User: The target is a GYD domain-containing protein from Nitrososphaerota, or possibly one domain of it, and the binder is a 77-residue minibinder.

Target sequence: MSSSHKLFGIFAIHSPESCPLNNAKSKEVFKEIHNKLQSNAVKYGVQEINGFYMSVLEHEWVILVKSNSAHDIEQLCIESGISSFNTVKIVPLTDYHDVLNRINQNQ

Starting binder sequence: SLSPELEEAALQAQFVLDQPMFSSSKFMRAYDRYLRAAKRLGVKAPDTPMEFLEVAQAAAKENPKAYERVARRLRAQ

The predicted pose of the binder on its target:
Amino acid sequence: MSSSHKLFGIFAIHSPESCPLNNAKSKEVFKEIHNKLQSNAVKYGVQEINGFYMSVLEHEWVILVKSNSAHDIEQLCIESGISSFNTVKIVPLTDYHDVLNRINQNQ
Amino acid sequence: SLSPELEEAALQAQFVLDQPMFSSSKFMRAYDRYLRAAKRLGVKAPDTPMEFLEVAQAAAKENPKAYERVARRLRAQ
Repeated sequence: MSSSHKLFGIFAIHSPESCPLNNAKSKEVFKEIHNKLQSNAVKYGVQEINGFYMSVLEHEWVILVKSNSAHDIEQLCIESGISSFNTVKIVPLTDYHDVLNRINQNQ
Repeated sequence: SLSPELEEAALQAQFVLDQPMFSSSKFMRAYDRYLRAAKRLGVKAPDTPMEFLEVAQAAAKENPKAYERVARRLRAQ
């Protein structure tokens, strides 16, 4: 039931033809996305947004967030406009040192 | 218009919203500061963090010079 870790990666992928560099509707979404992410983070109780990165050639965005609920992250993505032109994965992430500590304690 | 103490807390919250990253703890510290000041002053305060966000946005829009002074101070910390 409860997750043992609160970090998530949001991995969002779009086509070349829907990319904000090539698509007018996606460009308008992109221009507002920072402000919508911040306000929706407040709305859905997201604890942190720790990074927002893009691979331009792969047409993939990576957003690092801390949250207690993947469903809240889903709402963040929908209402911020990310999912209007991206296919989105919400992936729990565990820090390397946390995994190392678990390995060492399982001896 | 907000009293100076309430305005300061609202502008602090808007500064948090304007940073490239997001920290709920920094936003909620500004909200707590606003709530404590509102209680001392005997005035109504926002009931939710989203209502407070709207107050923060309005305060920065109404007094952009005060926002820039607050932002300058917070960057220096």

Where is the site?

Model: It covers a target helix from His34 to Lys43, a loop at Gly45 and Val46, and a strand from Gln47 to Gly51. The binder meets it with the end of helix 1, the following loop, and parts of helices 2 and 3. All structures and outcomes here are computational predictions of the interface, not measurements.

User: With the starting design as the baseline, what does Q19W do?

Model: It is predicted to impair binding severely. The binder's loop residue Gln19 hydrogen-bonds through its backbone to target His34 and Gln38, whereas the tryptophan candidate cannot be placed reliably. Those backbone bonds don't explain the side-chain preference, though a bulky ring may disturb the loop's shape.

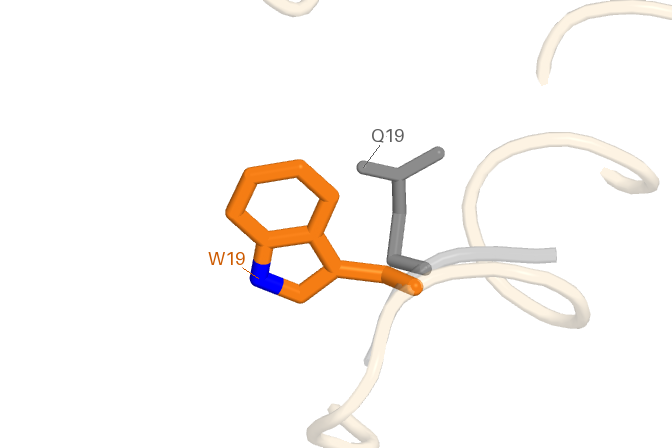
Q19W, with no target residue near enough to draw; close-ups show the old side chain in gray, the new in orange and target residues in blue. The close-ups each come from a single predicted structure, whose polar contacts are dashed; the text goes by what most predictions agree on, which may be fewer bonds.

User: What about S24Q, in helix 2?

Model: Predicted affinity rises. Binder Ser24 rests against target Gln47 and shares a backbone-to-backbone hydrogen bond with it. Glutamine keeps this arrangement and adds side-chain hydrogen bonds to the backbone of target Ala41 and Val46. Its longer reach and amide tip probably suit the exposed backbone where the target helix ends. This candidate becomes the baseline.

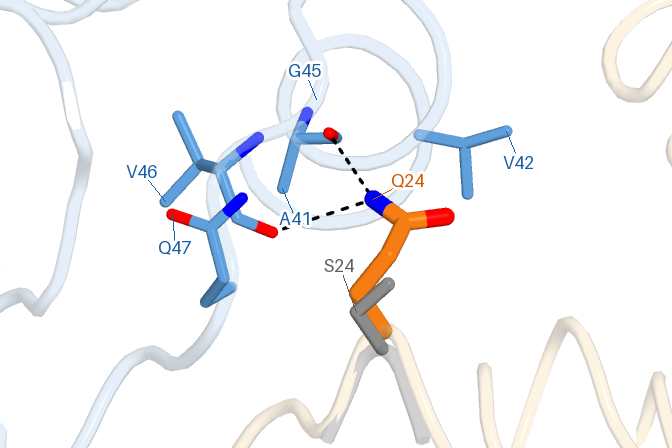
S24Q beside target Ala41, Val46 and Gln47.

User: And L17H/M21R together?

Model: Predicted affinity falls sharply. Binder Leu17, in helix 1, leans on target Gln38, while Met21, in the loop, lies against target Asn50. Both also hydrogen-bond to Gln38 through their backbones. With these nonpolar side chains made polar, no dependable binding arrangement emerges, and the pair doesn't reveal which mutation is responsible.

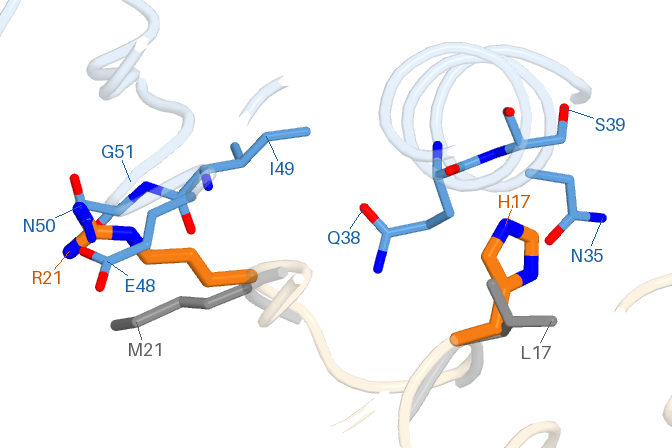
L17H/M21R overlaid on the baseline pose, near target Gln38, Ile49 and Asn50.

User: How does F22Y fare in the loop?

Model: Predicted binding is about the same. Binder Phe22 nestles among target Gln38, Ala41, Val42 and Ile49, pairing its backbone with that of Ile49. Tyrosine retains all but the Gln38 contact. Elsewhere, binder Leu17 stops pressing on Gln38, and Gln24 loses its bonds to target Ala41 and Val46. The contacts don't explain why this costs so little, though either ring seems to suit the largely nonpolar patch. The baseline keeps phenylalanine.

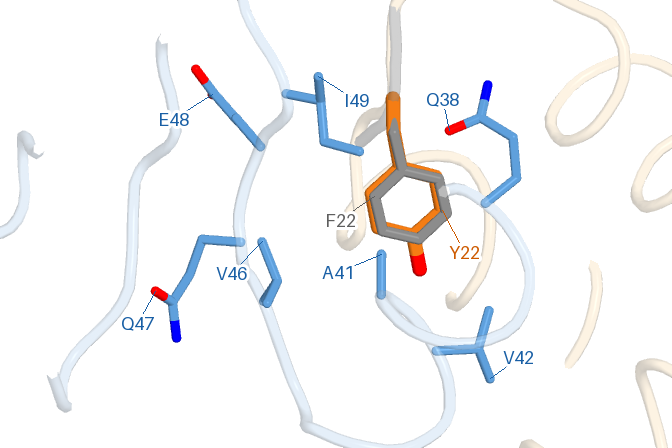
F22Y among target Gln38, Ala41, Val42 and Ile49.

User: What happens with M21P?

Model: It is predicted to impair binding greatly. Methionine's contact with target Asn50 and its backbone bond to Gln38 give way to a complex too uncertain to interpret. Proline lacks a backbone NH and restricts the chain's angles, so it may prevent the shape this loop needs.

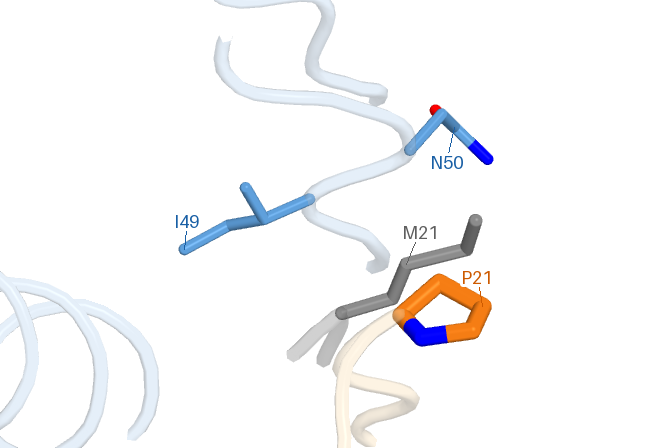
M21P next to target Ile49 and Asn50.

User: What does L17F do?

Model: Predicted affinity drops steeply. The ring spreads across target Asn35, Gln38 and Ser39, but the position's backbone bond to Gln38 disappears. So do the backbone bonds from binder Gln19 to target His34 and from binder Met21 to Gln38, along with binder Leu53's contact with target Val42. The larger side chain seems to gain surface by displacing its neighbours.

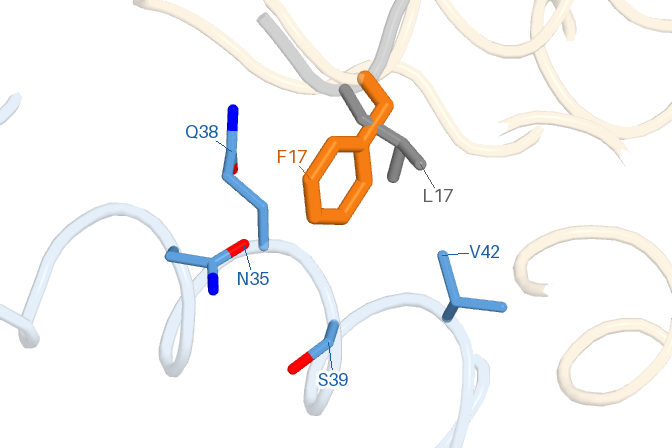
L17F alongside target Asn35, Gln38 and Ser39.

User: And M21T?

Model: This mutation is predicted to improve binding. Like methionine, threonine sits against target Asn50 and bonds to Gln38 through its backbone, so the contacts don't account for the gain. A short, branched side chain might steady the loop while keeping the NH that proline lacks. Thr21 joins Gln24 in the baseline.

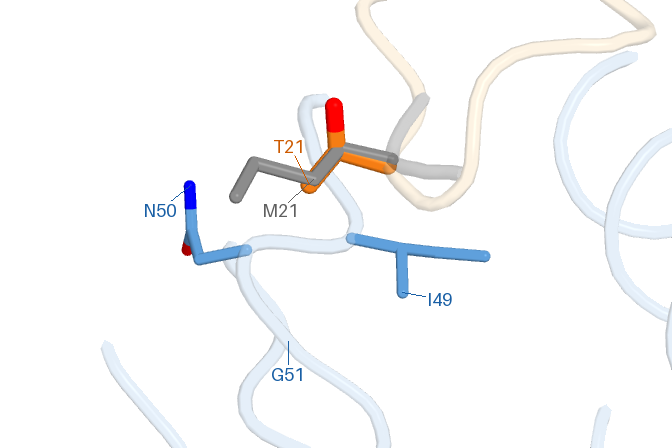
M21T beside target Ile49, Asn50 and Gly51.

User: What is the effect of L17A?

Model: There is a large fall in predicted affinity. In this baseline, binder Leu17 touches target Gln38 and makes backbone hydrogen bonds to it and to His34. Alanine keeps only the bond to Gln38. A methyl group may be too small to support this end of helix 1.

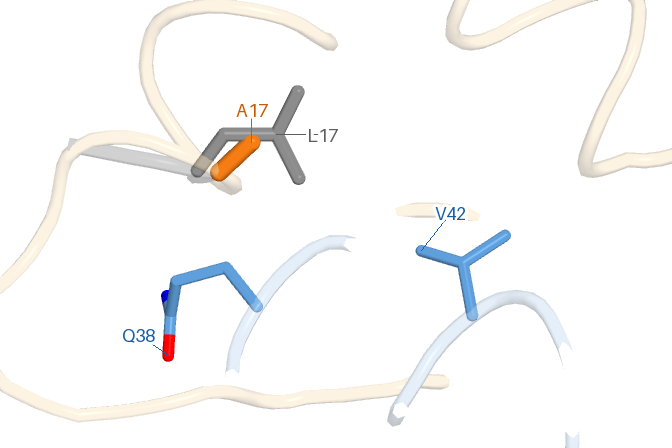
L17A near target Gln38 and Val42.

User: How about V16Q/P49Y?

Model: The pair is predicted to impair binding badly. Binder Val16, in helix 1, only grazes target Gln38, and binder Pro49, in helix 3, only grazes target Val42. With larger residues at both, the binder has no trustworthy placement. Crowding or altered folding is possible, but neither mutation can be singled out.

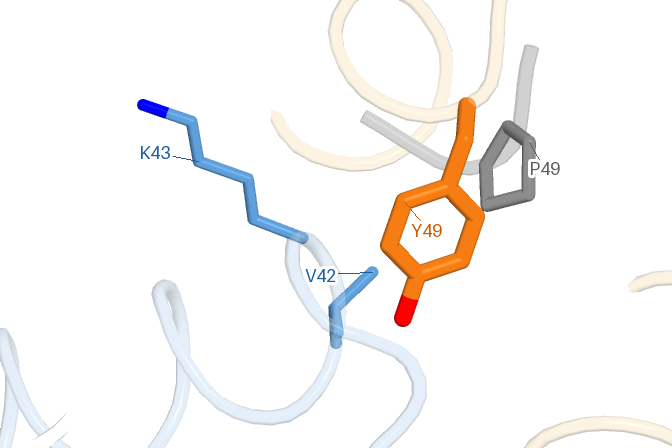
P49Y from the V16Q/P49Y candidate, overlaid on the baseline pose near target Val42 and Lys43.

User: What does L17H do alone?

Model: Again, predicted affinity falls sharply. Leucine's contacts with target His34 and Gln38 are replaced by an unreliable placement, perhaps because a rigid, polar ring fits this space poorly. Histidine could therefore account for the L17H/M21R result, leaving arginine's own effect unknown.

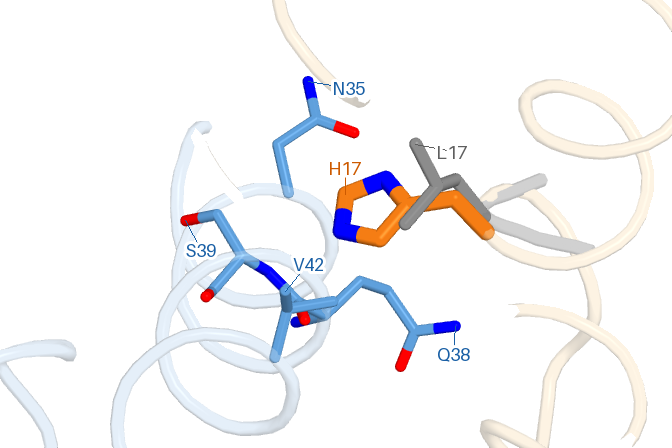
L17H overlaid on the baseline pose, by target Asn35, Gln38 and Ser39.

User: And D18V/Q24I?

Model: Together they are predicted to impair binding heavily. Binder position 18, in helix 1, skims target His34 as either aspartate or valine. Ile24 lies against target Gly45 and Gln47 and keeps the backbone pairing, but cannot make glutamine's side-chain bonds to Ala41 and Val46. Binder Leu17 also eases off target Gln38. The lost bonds may matter, but F22Y loses them at little cost, and Val18 could contribute.

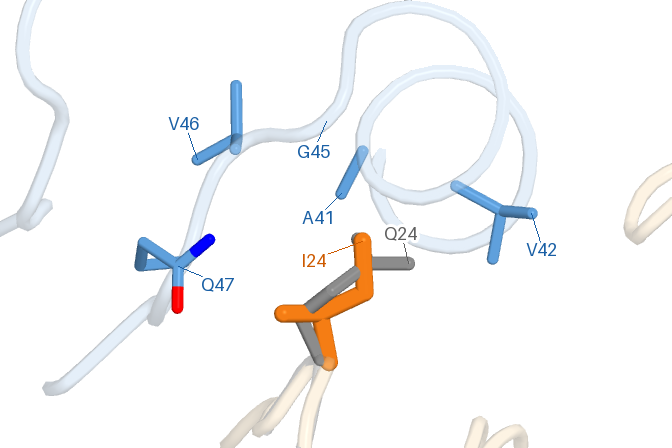
Q24I from the D18V/Q24I candidate, beside target Ala41, Gly45, Val46 and Gln47.

User: What about L17V?

Model: Predicted affinity is essentially unchanged, so leucine stays. Valine keeps the backbone bond to target Gln38 but gives up the close side-chain contact there and the bond to His34. Alanine shows that same pattern, so contacts don't explain their different outcomes. Valine's branched, nonpolar bulk may be enough to support the local structure.

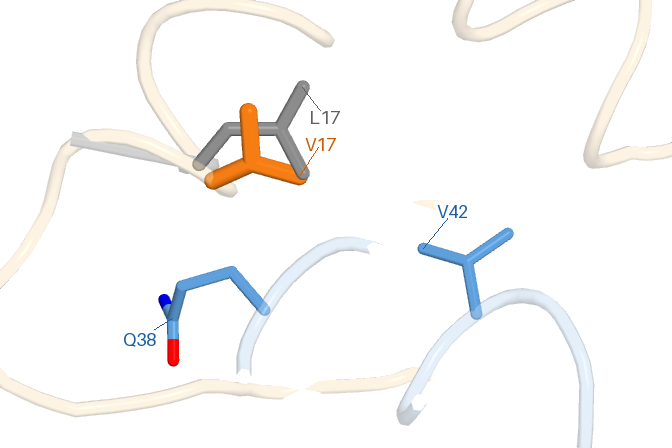
L17V near target Gln38 and Val42.

User: How does D18K/P49K fare?

Model: The combination is predicted to improve binding. Binder Lys18 just brushes target His34 and Asn35, little more than aspartate does. Where proline hardly reaches target Val42, binder Lys49 lies against it and hydrogen-bonds to its backbone. Lysine's hydrocarbon stem can cover a nonpolar residue while its amine meets a free carbonyl at a helix end. That is a plausible source of the gain, though the mutations aren't separated. Both enter the baseline.

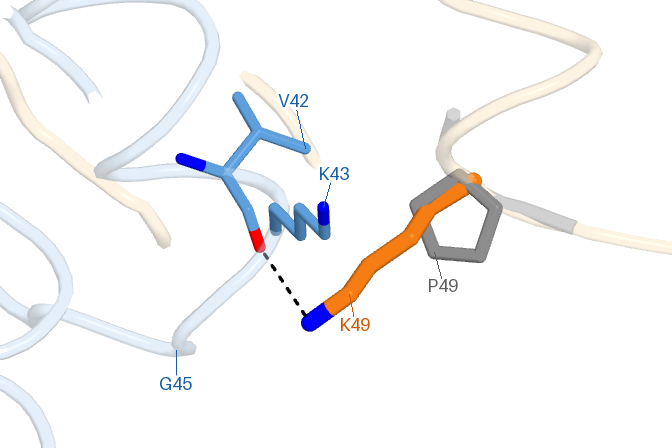
P49K from the D18K/P49K candidate, beside target Val42, Lys43 and Gly45.

User: What happens with L17N?

Model: Predicted affinity falls a long way. Asparagine keeps the backbone bond to target Gln38 and adds a side-chain bond to that residue's backbone, but loses leucine's snug contact. The new bond apparently cannot make up for putting a polar group where branched hydrocarbon fits.

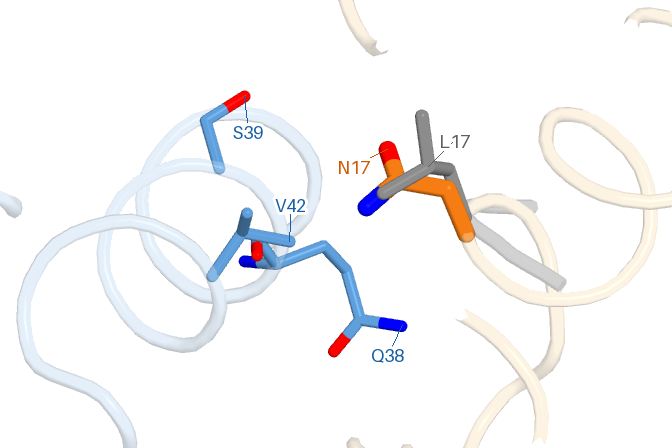
L17N by target Gln38, Ser39 and Val42.

User: And S25Q, in helix 2?

Model: It makes little difference to predicted binding. Binder Ser25 has only a glancing contact with target Gln47, and glutamine finds no consistent partner. The position seems peripheral, and the baseline retains serine.

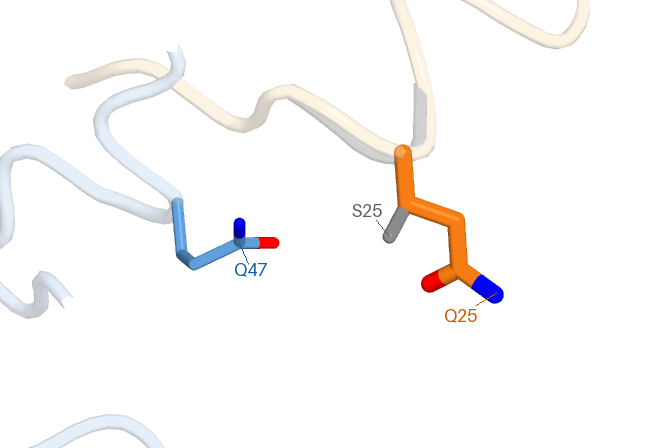
S25Q near target Gln47.

User: What does Q24F/K49P do?

Model: It is predicted to impair binding. Binder Phe24 keeps glutamine's contacts with target Gly45 and Gln47 and adds Val42, but loses the bonds to Ala41 and Val46. Restoring binder Pro49 removes lysine's bond to Val42 and most of that contact. Added nonpolar surface seems a poor exchange for these bonds, although the cost can't be divided between the mutations.

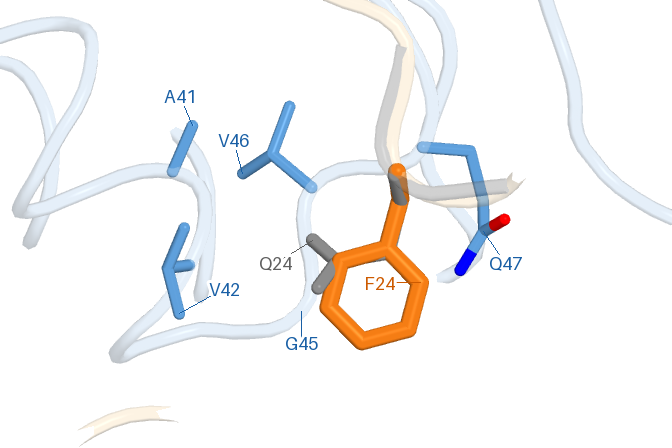
Q24F from the Q24F/K49P candidate, among target Ala41, Val42, Gly45, Val46 and Gln47.

User: How does L17F fare on the present baseline?

Model: Predicted affinity falls, though less steeply than before. The ring again covers target Asn35, Gln38 and Ser39, and this time the backbone bond to Gln38 survives. Binder Leu53 still loses its contact with target Val42, suggesting that the ring's bulk remains disruptive.

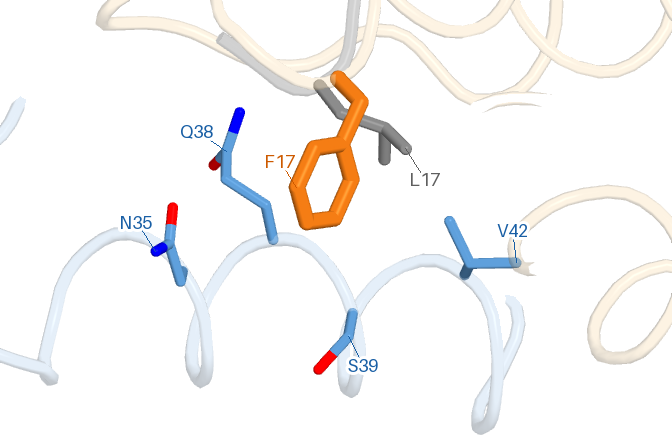
L17F against target Asn35, Gln38 and Ser39.

User: What about S23N, in the loop?

Model: Predicted binding holds roughly level. Binder Ser23 skims target Gln47, and asparagine skims Glu48 as well, without forming a hydrogen bond. Either small polar residue seems acceptable at this edge, and serine stays.

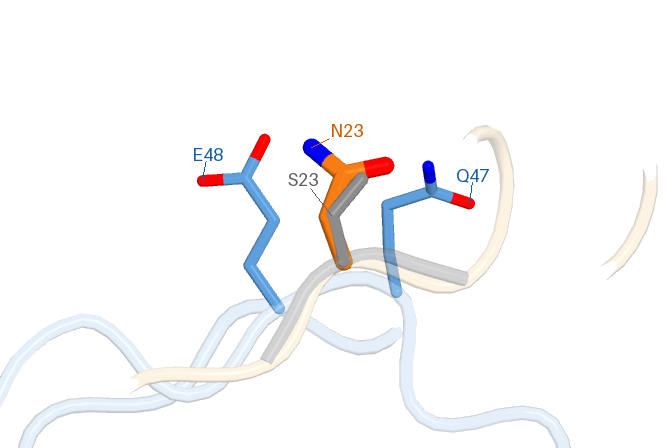
S23N near target Gln47 and Glu48.

User: And K18H/K49I?

Model: This candidate is predicted to impair binding. Binder His18 keeps a faint contact with target His34 but not Asn35. Binder Ile49 still rests on target Val42, yet has no amine to bond to its backbone. This suggests that lysine offers more than nonpolar contact, though His18 may share the responsibility.

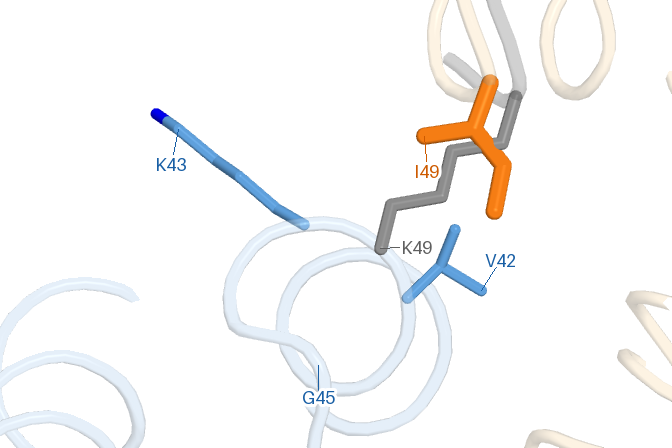
K49I from the K18H/K49I candidate, beside target Val42, Lys43 and Gly45.

User: Which design is best overall?

Model: It is the one carrying D18K/M21T/S24Q/P49K. Its predicted affinity is far above that of the starting design, and its interface is modelled with confidence.

Final binder sequence: SLSPELEEAALQAQFVLKQPTFSQSKFMRAYDRYLRAAKRLGVKAPDTKMEFLEVAQAAAKENPKAYERVARRLRAQ

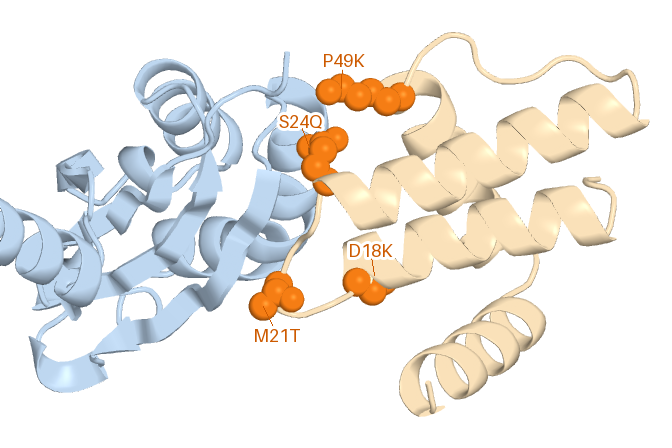
The final complex, with the target in pale blue, the binder in pale orange and the side chains that differ from the start as orange spheres.

User: What does this target want from a binder?

Model: The predictions favor nonpolar cover around target Val42, bordered by hydrogen bonds. Binder position 22 supplies an aromatic ring, phenylalanine or tyrosine, and pairs its backbone with target Ile49. Binder Phe27, Met50 and Leu53 complete the cover, although none is varied here.

At target Gln38, the predictions favor preserving the backbone bonds from binder positions 17, 19 and 21. Position 17 suits leucine or valine, and disfavors alanine, asparagine, histidine and phenylalanine. Position 19 does better with glutamine than tryptophan, and position 21 does best with threonine and poorly with proline.

Where the target helix ends, they favor long side chains that donate hydrogen bonds to its backbone: glutamine at binder position 24 and probably lysine at 49. Candidates with nonpolar replacements there fare worse, though each carries another mutation. Lys18's own contribution is unresolved, while positions 23 and 25 tolerate the polar swaps tried. Throughout, the predictions argue against adding bulk at the expense of the existing fit.